# Fitting a nanobody to an IDEAL domain-containing protein

The surface this nanobody covers is mostly helical, with a little loop, and mixes nonpolar, polar and charged side chains. It belongs to an IDEAL domain-containing protein from Cohnella, and the sequence may represent just one domain.

Target: MNRYEKRIDGLRAVEVLCYSVCLHLLIEEQRANLAAKAALIDLYADERFWELEGRDRECRVRQLAVSRSIQAMQNR

Starting nanobody: DVQLVESGGGLVQAGGSLRLSCAASGFTGPPRLMYWGRQAPGKGREWVSGIVPRLGYIYYADSVKGRFTISRDNAKNTLYLQMNNLKPEDTALYYCARRDASRSGLLYWGQGTQVTVSS

Here is the predicted structure of the unmutated complex.
Amino acid sequence: MNRYEKRIDGLRAVEVLCYSVCLHLLIEEQRANLAAKAALIDLYADERFWELEGRDRECRVRQLAVSRSIQAMQNR
Amino acid sequence: DVQLVESGGGLVQAGGSLRLSCAASGFTGPPRLMYWGRQAPGKGREWVSGIVPRLGYIYYADSVKGRFTISRDNAKNTLYLQMNNLKPEDTALYYCARRDASRSGLLYWGQGTQVTVSS
């Protein structure tokens, strides 16, 4: 499996966690989907994320999902 | 109506400690998100620490992990931030924010409490 395929699998593995956090915070599915997409883009670009595993990786996912959800809330 | 009131800020020397409080009143639903943010002069707002009660998540910004502890007292409807080993770069207006499970889902902010850490 090449590096691109491994990274796509890595993002798929955290997609549900990311969306679930955003949905919990934003309530509305369309807003949650937009925030989760933004968080996944942030995660893909974050070389730190790719060095993390297990619980540390999940903590990073939650941090970025919460961050994007808060940005969506800031102006109501 | 709803209100968030921060207290416990002040002037402290580097290495010192402060405990911030955020008293909530008027909210009719359980909190979905509670967090502390901060804003230094001329800078954007920064996440510090938050609680997502239903999911059991507590997290901290990397810059404060190990030094700050978030907690809550449900009976007093109060959110706390214990700040230890304070550094000059922690100087900011600290504010709490809350989003309820109510149908409005609005994010509410307090006015903040100033923390100033001298070298």
């Amino acid at each position: 499996m090449n590096r691109y395929e491994k990274r796509i699998d890595g993002l798929r593995a955290v997609e549900v966690l990311c969306y679930s956090v955003c949905l919990h915070l934003l309530i509305e599915e369309q807003r949650a989907n937009l925030a989760a997409k933004a968080a996944l883009i942030d995660l893909y670009a974050d070389e730190r994320f790719w060095e993390l595993e297990g619980r540390d990786r999940e903590c990073r996912v939650r941090q970025l999902a919460v961050s994007r959800s808060i940005q969506a809330m800031q102006n109501r | 109506d709803v209100q968030l009131v921060e207290s416990g800020g002040g002037l402290v020397q580097a290495g010192g400690s402060l405990r911030l409080s955020c008293a909530a009143s008027g909210f009719t639903g359980p909190p979905r998100l509670m967090y502390w943010g901060r804003q230094a002069p001329g800078k954007g707002r920064e996440w510090v620490s938050g609680i997502v009660p239903r999911l059991g998540y507590i997290y901290y910004a990397d810059s404060v992990k190990g030094r700050f502890t978030i907690s809550r007292d449900n009976a007093k409807n109060t959110l706390y931030l214990q700040m230890n080993n304070l550094k000059p770069e922690d100087t900011a207006l600290y504010y709490c924010a809350r989003r309820d499970a109510s149908r409005s889902g609005l994010l509410y902010w307090g006015q903040g409490t100033q923390v100033t850490v001298s070298s």

All complexes here are models, so every outcome is a prediction rather than a measurement. Each mutant is built from and compared with the template, the best design so far. Numbering runs sequentially along each chain, not by an antibody scheme, and residues are the binder's unless assigned to the target.

## The binder's CDR loops

What does R99Y, in CDR3, do to the starting design?

It is predicted to be neutral and is not kept. With either a positive charge or an aromatic ring here, the nanobody finds no reliable placement on the target.

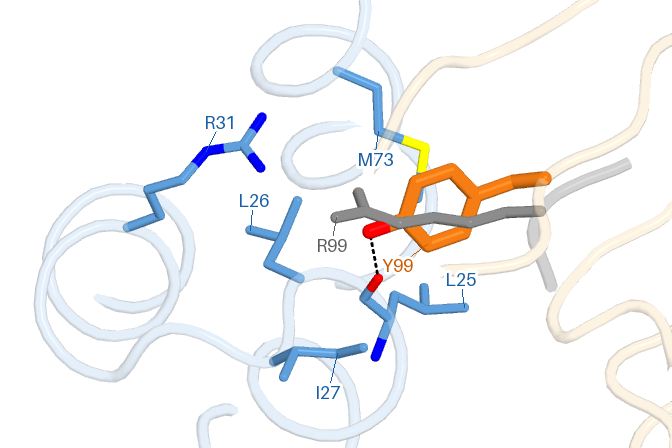
R99Y, with the old side chain gray, the new one orange, and target L25, L26, I27, R31 and M73 blue. Only one of the repeated predictions is pictured each time, with dashes for its possible hydrogen bonds; the discussion ignores those that don't recur across predictions.

How does R32Y in CDR1 fare together with L55H in CDR2?

The pair is computed to be unfavorable. Both edits introduce rings, but the placement remains uncertain, so no contacts explain the decline.

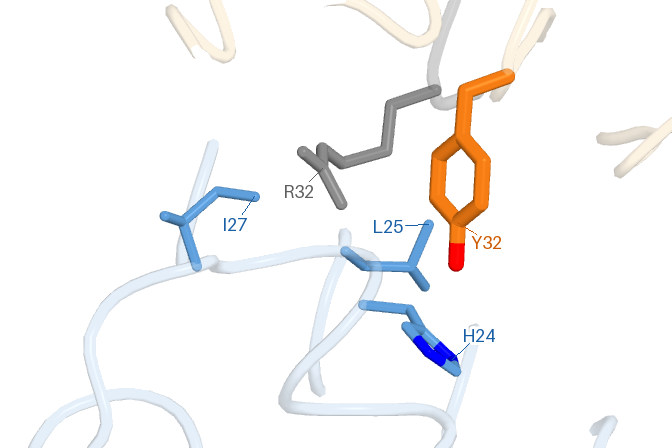
R32Y with target H24, L25 and I27.

What if CDR1 receives R32G and Y35F?

The modelled interaction gets weaker. A long side chain and a hydroxyl disappear, though without a dependable complex neither loss can be tied to the target.

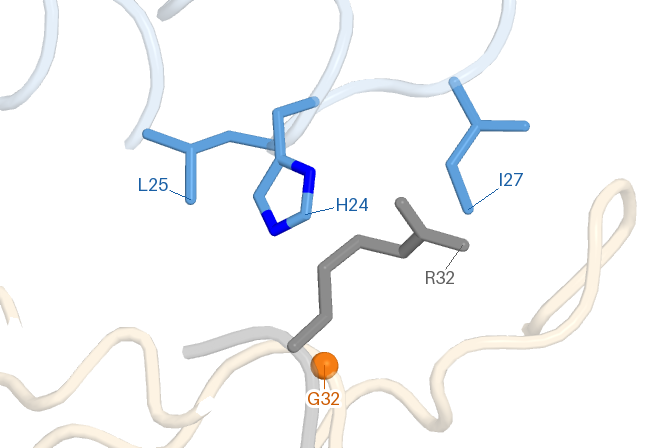
R32G shown with target H24, L25 and I27.

What follows from Y57L in CDR2?

The prediction is essentially unchanged, and the template stays. Trading the ring for an aliphatic side chain leaves the binding mode unresolved.

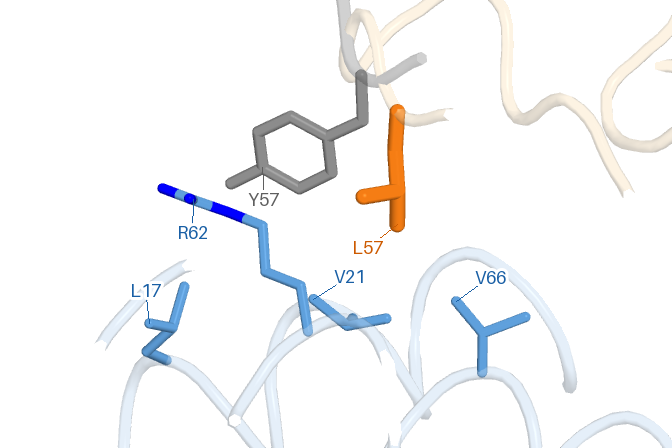
Y57L with target L17, V21, R62 and V66.

How do L33Y in CDR1 and L107F in CDR3 compare with the template?

This mutant is predicted to bind more weakly. Both leucines become bulkier aromatics, but the structure is too uncertain to show whether crowding is responsible.

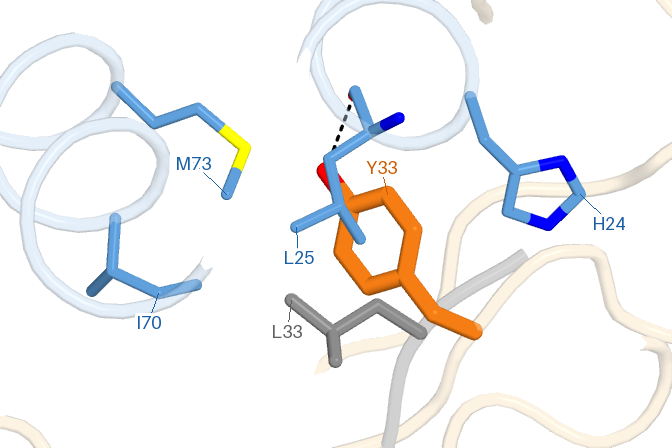
L33Y with target H24, L25, I70 and M73.

And L33I, combined with S104N in CDR3?

The combination is predicted to be beneficial and becomes the template. A defined complex emerges, with I33 resting against the hydrophobic target residues L25, I70 and M73, while N104 makes no lasting contact. Isoleucine branches closer to the backbone than leucine and may fit this patch better, although this mutant does not separate the edits.

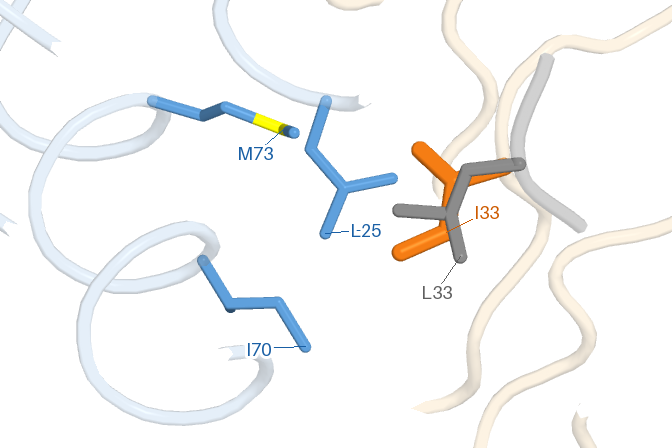
L33I with target L25, I70 and M73.

## Around target L25 and R62

What happens when R32L, I33L and R99Y come together?

The modelled interaction gets much weaker, and the defined placement is lost. In the template, R32 lies along target H24, L25 and I27 and hydrogen-bonds to the backbone of that histidine. R99 hydrogen-bonds to the backbone of target L25, and I33 covers the hydrophobic patch. All these positions change at once, so the blame cannot be divided.

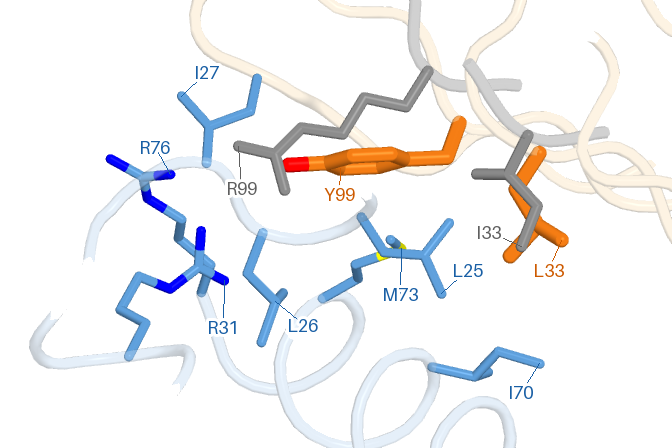
R99Y and I33L with target residues including L25, R31, I70 and M73.

What is the effect of Y57E in CDR2?

It is computed to be strongly favorable and is carried forward. Tyrosine simply leans against target R62, whereas glutamate forms a salt bridge with it. Binder L55 also gains contact with target V21. Charge pairing is the likely benefit, consistent with uncharged leucine doing nothing here earlier.

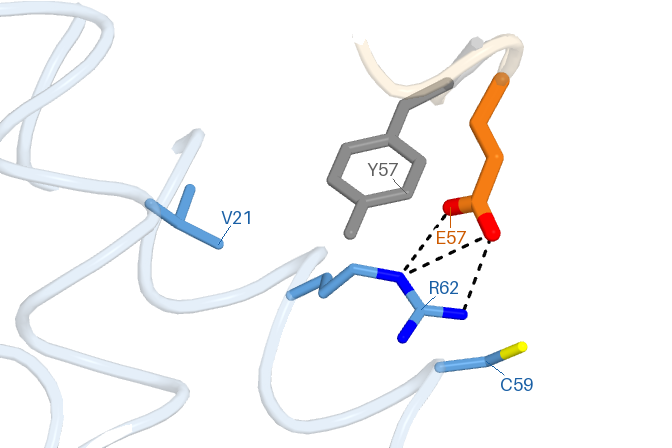
Y57E with target V21, C59 and R62.

How does the template respond to E57M with L107F?

The mutant is predicted to bind far more weakly. M57 still touches target R62 but cannot form the salt bridge. F107 meets target M73 as leucine does, and binder Y35 loses its packing against target Q74. The missing charge is a plausible cause, though F107 may contribute.

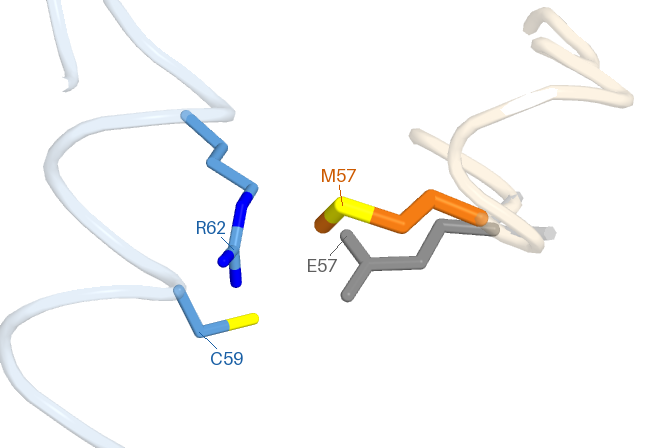
E57M with target C59 and R62.

What comes of R32I in CDR1 plus N104G and L106S in CDR3?

The modelled interaction gets stronger, and all three edits enter the template. I32 gives up arginine's hydrogen bond but still lies against target H24, L25 and I27, a largely nonpolar stretch that may suit it. N104 only grazes target I27, G104 has no stable contact, and neither residue at 106 has one. No edit can be credited alone.

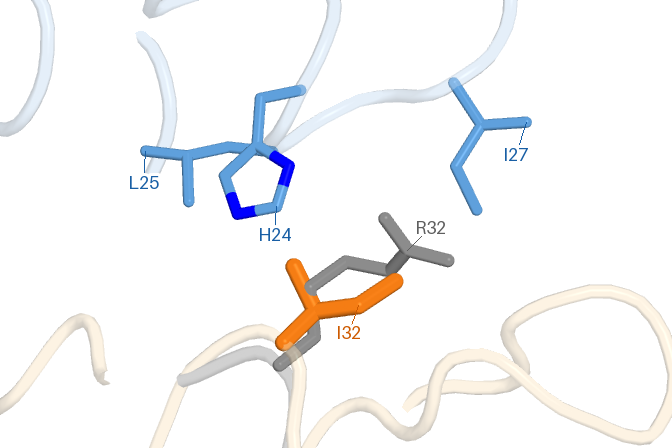
R32I with target H24, L25 and I27.

## Around target H24, V66 and I70

Where do R54A in CDR2 and R99K in CDR3 leave the design?

They are predicted to be neutral and are not adopted. A54 retains little of arginine's contact with target H24. K99 loses the hydrogen bond to the backbone of target L25, touches target I27 and M73, and still holds a positive charge near target R31. Elsewhere, Y35 gains a hydrogen bond to target Q74 and K65 is no longer close to the like-charged target R60, so gains may offset losses.

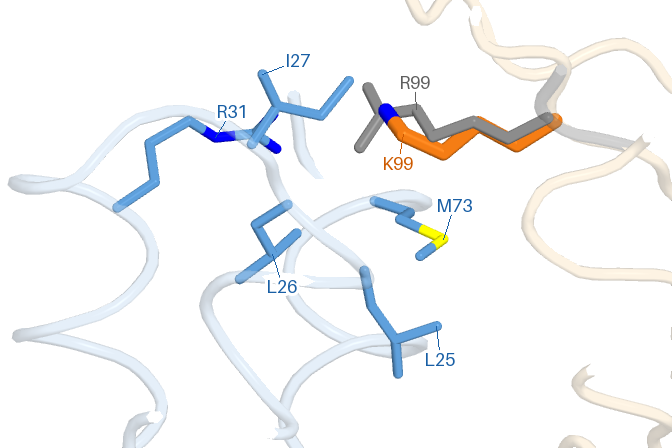
R99K with target L25, L26, I27, R31 and M73.

What does I33L do on its own?

It is predicted to be deleterious. Leucine reaches target I70 and M73 but misses target L25, and binder E57 stops packing against target R62. Because the side chains are isomers, the result suggests that shape matters here beyond hydrophobicity.

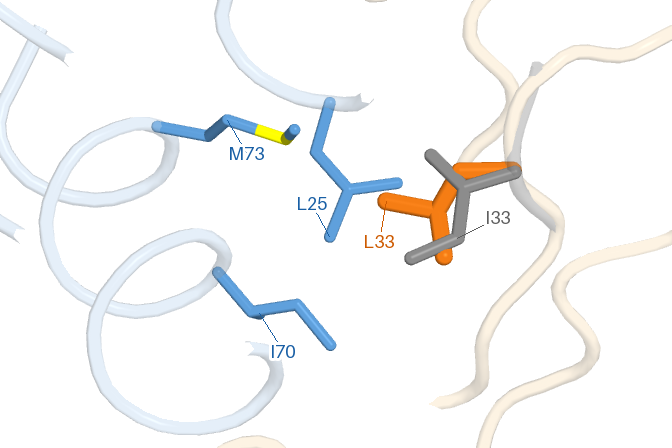
I33L with target L25, I70 and M73.

How does CDR2 take R54S and Y59E?

The pair is computed to be strongly unfavorable. S54 replaces packing against target H24 with a hydrogen bond. Y59 spans target R62, Q63 and V66, whereas E59 keeps only the latter two and forms no salt bridge. Framework contacts shift too: W47 gains packing but loses its hydrogen bond to target S67, and the Y60 backbone loses its bond to target Q63. The ring may help seat this region, although Y59E is not tested alone.

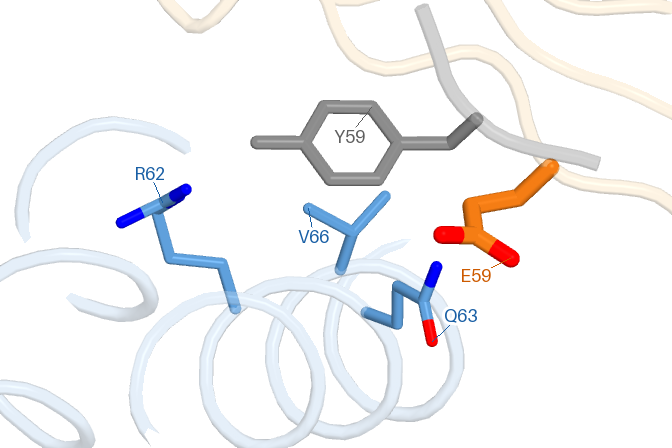
Y59E with target R62, Q63 and V66.

What about I33Q alongside L107M?

Predicted binding is far weaker, and the complex is no longer well defined. In the template both positions touch target M73. Polar glutamine probably suits that hydrophobic patch poorly, but M107 could share responsibility.

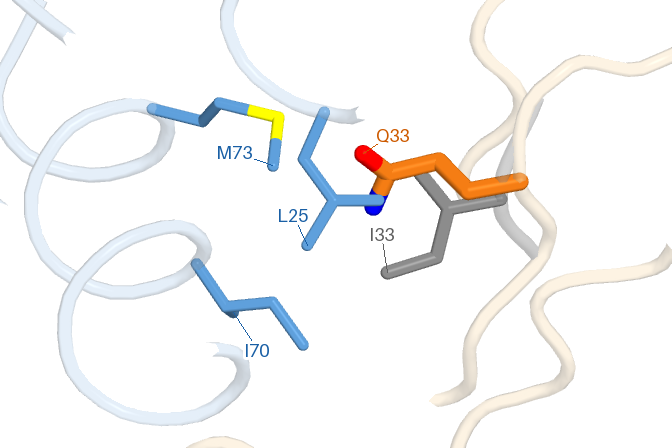
I33Q with target L25, I70 and M73.

## Around target I27, R31 and M73

What results from Y35F, R54S and R99N, one in each CDR?

The mutant is predicted to bind more weakly. F35 preserves contact with target I70, and S54 again hydrogen-bonds to target H24. N99 removes the positive charge beside target R31, but it loses arginine's hydrogen bond and only skims target L25 and M73. Asparagine may be too short, though the accompanying edits cloud that inference.

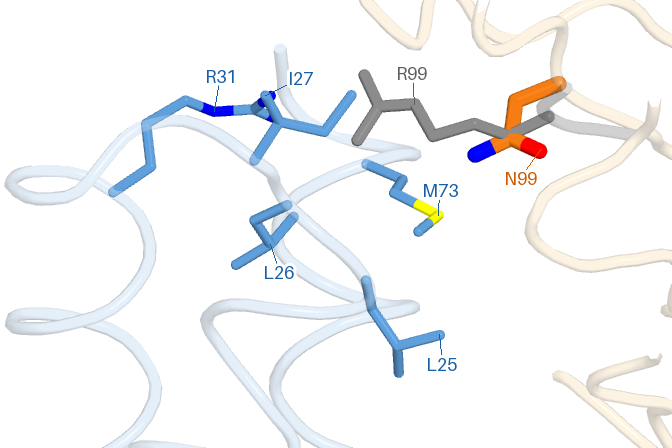
R99N with target L25, L26, I27, R31 and M73.

How does R99Y alone fare on the present template?

It is computed to be favorable and is kept. Tyrosine gives up the backbone bond to target L25, stays against target M73, and hydrogen-bonds to target R31, probably turning repulsion into attraction. Y35 and D62 gain hydrogen bonds to target Q74 and Q63 respectively, while I32, I33 and L55 shed some packing. The same edit is neutral in the starting design, so its value appears to depend on the surrounding interface.

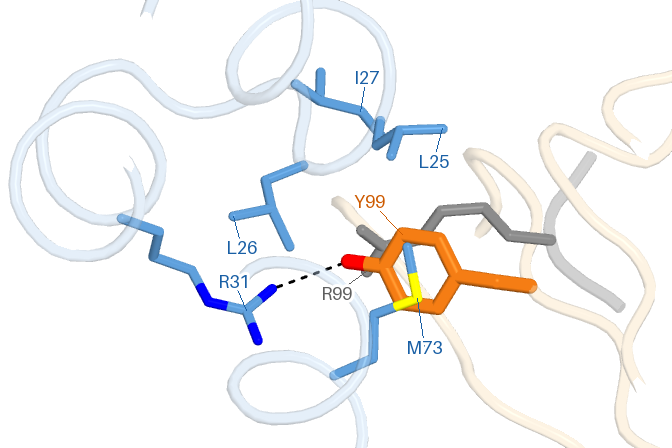
R99Y with target L25, L26, I27, R31 and M73.

What do I32L and Y35V in CDR1 do with G105S in CDR3?

They are predicted to be severely deleterious, leaving no trustworthy placement. In the template, I32 meets target L25 and I27, Y35 touches target I70 and bonds to target Q74, and the G105 backbone hydrogen-bonds to target R76. Valine lacks tyrosine's reach and hydroxyl, and serine restricts the backbone more than glycine, but any of the edits could be responsible.

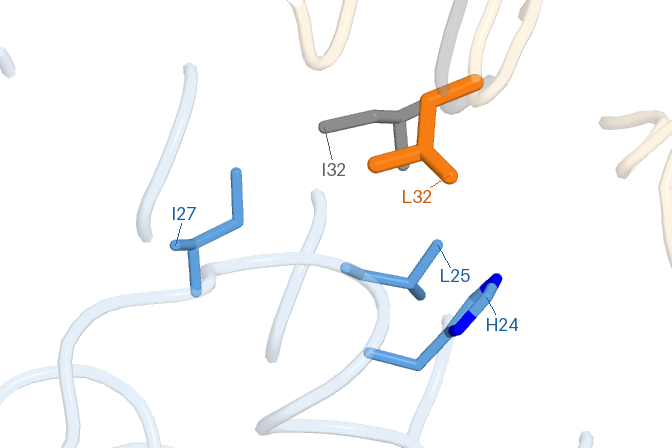
I32L with target H24, L25 and I27.

How does L55T in CDR2 combine with Y99W?

The mutant is predicted to bind more tightly and becomes the template. T55 loses leucine's contact with target H24. W99 lies against target L26, M73 and R76 and hydrogen-bonds to the backbone of target L25. Tyrosine's bond to target R31 goes, but the G104 backbone now bonds there, and I33 regains target L25. The broad indole is a plausible source of the gain, though it is not isolated.

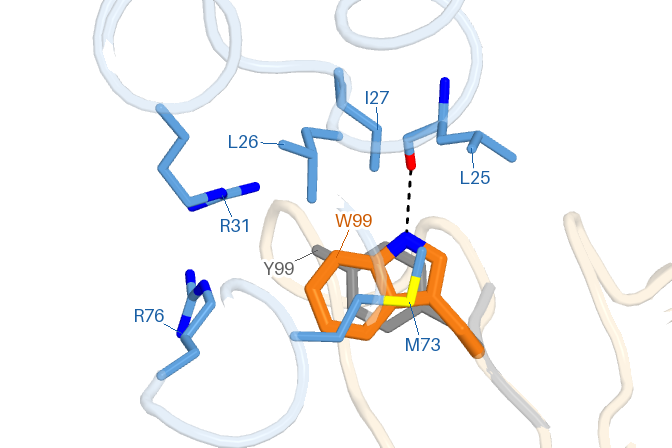
Y99W with target residues including L25, L26, M73 and R76.

What is the outcome of I33L, E57F and W99R together?

The modelled interaction gets far weaker. R99 bonds to the target backbone but returns a positive charge beside target R31 and loses contact with target R76. F57 touches target C59, R62 and Q63, where E57 now only brushes that arginine. L33 keeps target L25 and M73 and adds target I70, so missing L25 is not a fixed trait of leucine. Poorer charge matching may outweigh the added contacts.

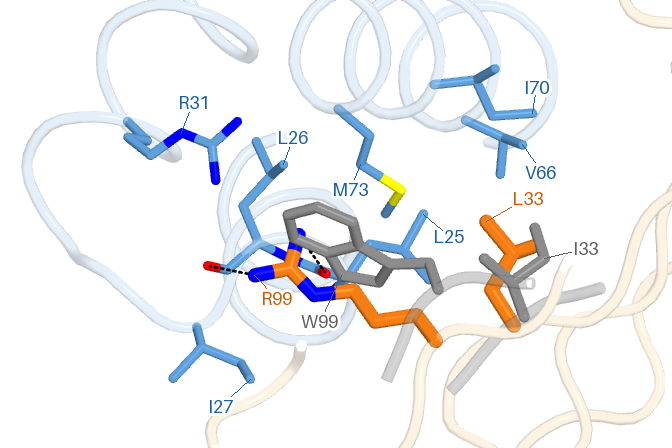
W99R and I33L with target residues including L25, R31, I70 and M73.

## The whole interface

The best design is the template produced by L55T and Y99W, and it is predicted to bind far more tightly than the start. Relative to that start, it carries R32I, L33I, L55T, Y57E, R99W, S104G and L106S.

Final nanobody: DVQLVESGGGLVQAGGSLRLSCAASGFTGPPIIMYWGRQAPGKGREWVSGIVPRTGEIYYADSVKGRFTISRDNAKNTLYLQMNNLKPEDTALYYCARWDASRGGSLYWGQGTQVTVSS

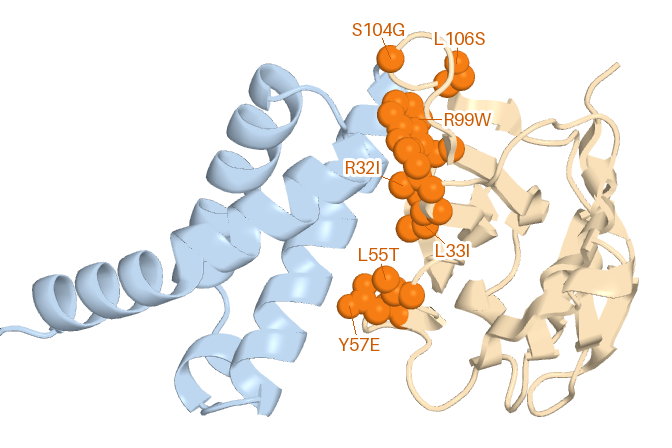
The final complex, with the target pale blue, the binder pale orange, and side chains that differ from the start as orange spheres.

The predictions favor a nonpolar center over target L25, I27 and M73. Isoleucine is preferred to leucine at binder position 33, and isoleucine also serves at 32, on less direct evidence. Position 99 does best with a large, uncharged aromatic that can donate a hydrogen bond. Near target R62, glutamate is favored at 57, although its salt bridge does not persist in the final model.

Around this center, the models support keeping Y35 against target I70 and Q74, Y59 against target R62 and V66, and L107 against target M73, though these are only ever replaced alongside other edits. The framework also takes part: W47 hydrogen-bonds to target S67, and D62 forms salt bridges with target R48 and R60.

The predictions argue against leucine at 33 and a positive charge at 99. More tentatively, they disfavor polar or aromatic residues at 33, a short side chain at 99, hydrophobic replacements for E57, and the loss of the rings at 35 and 59.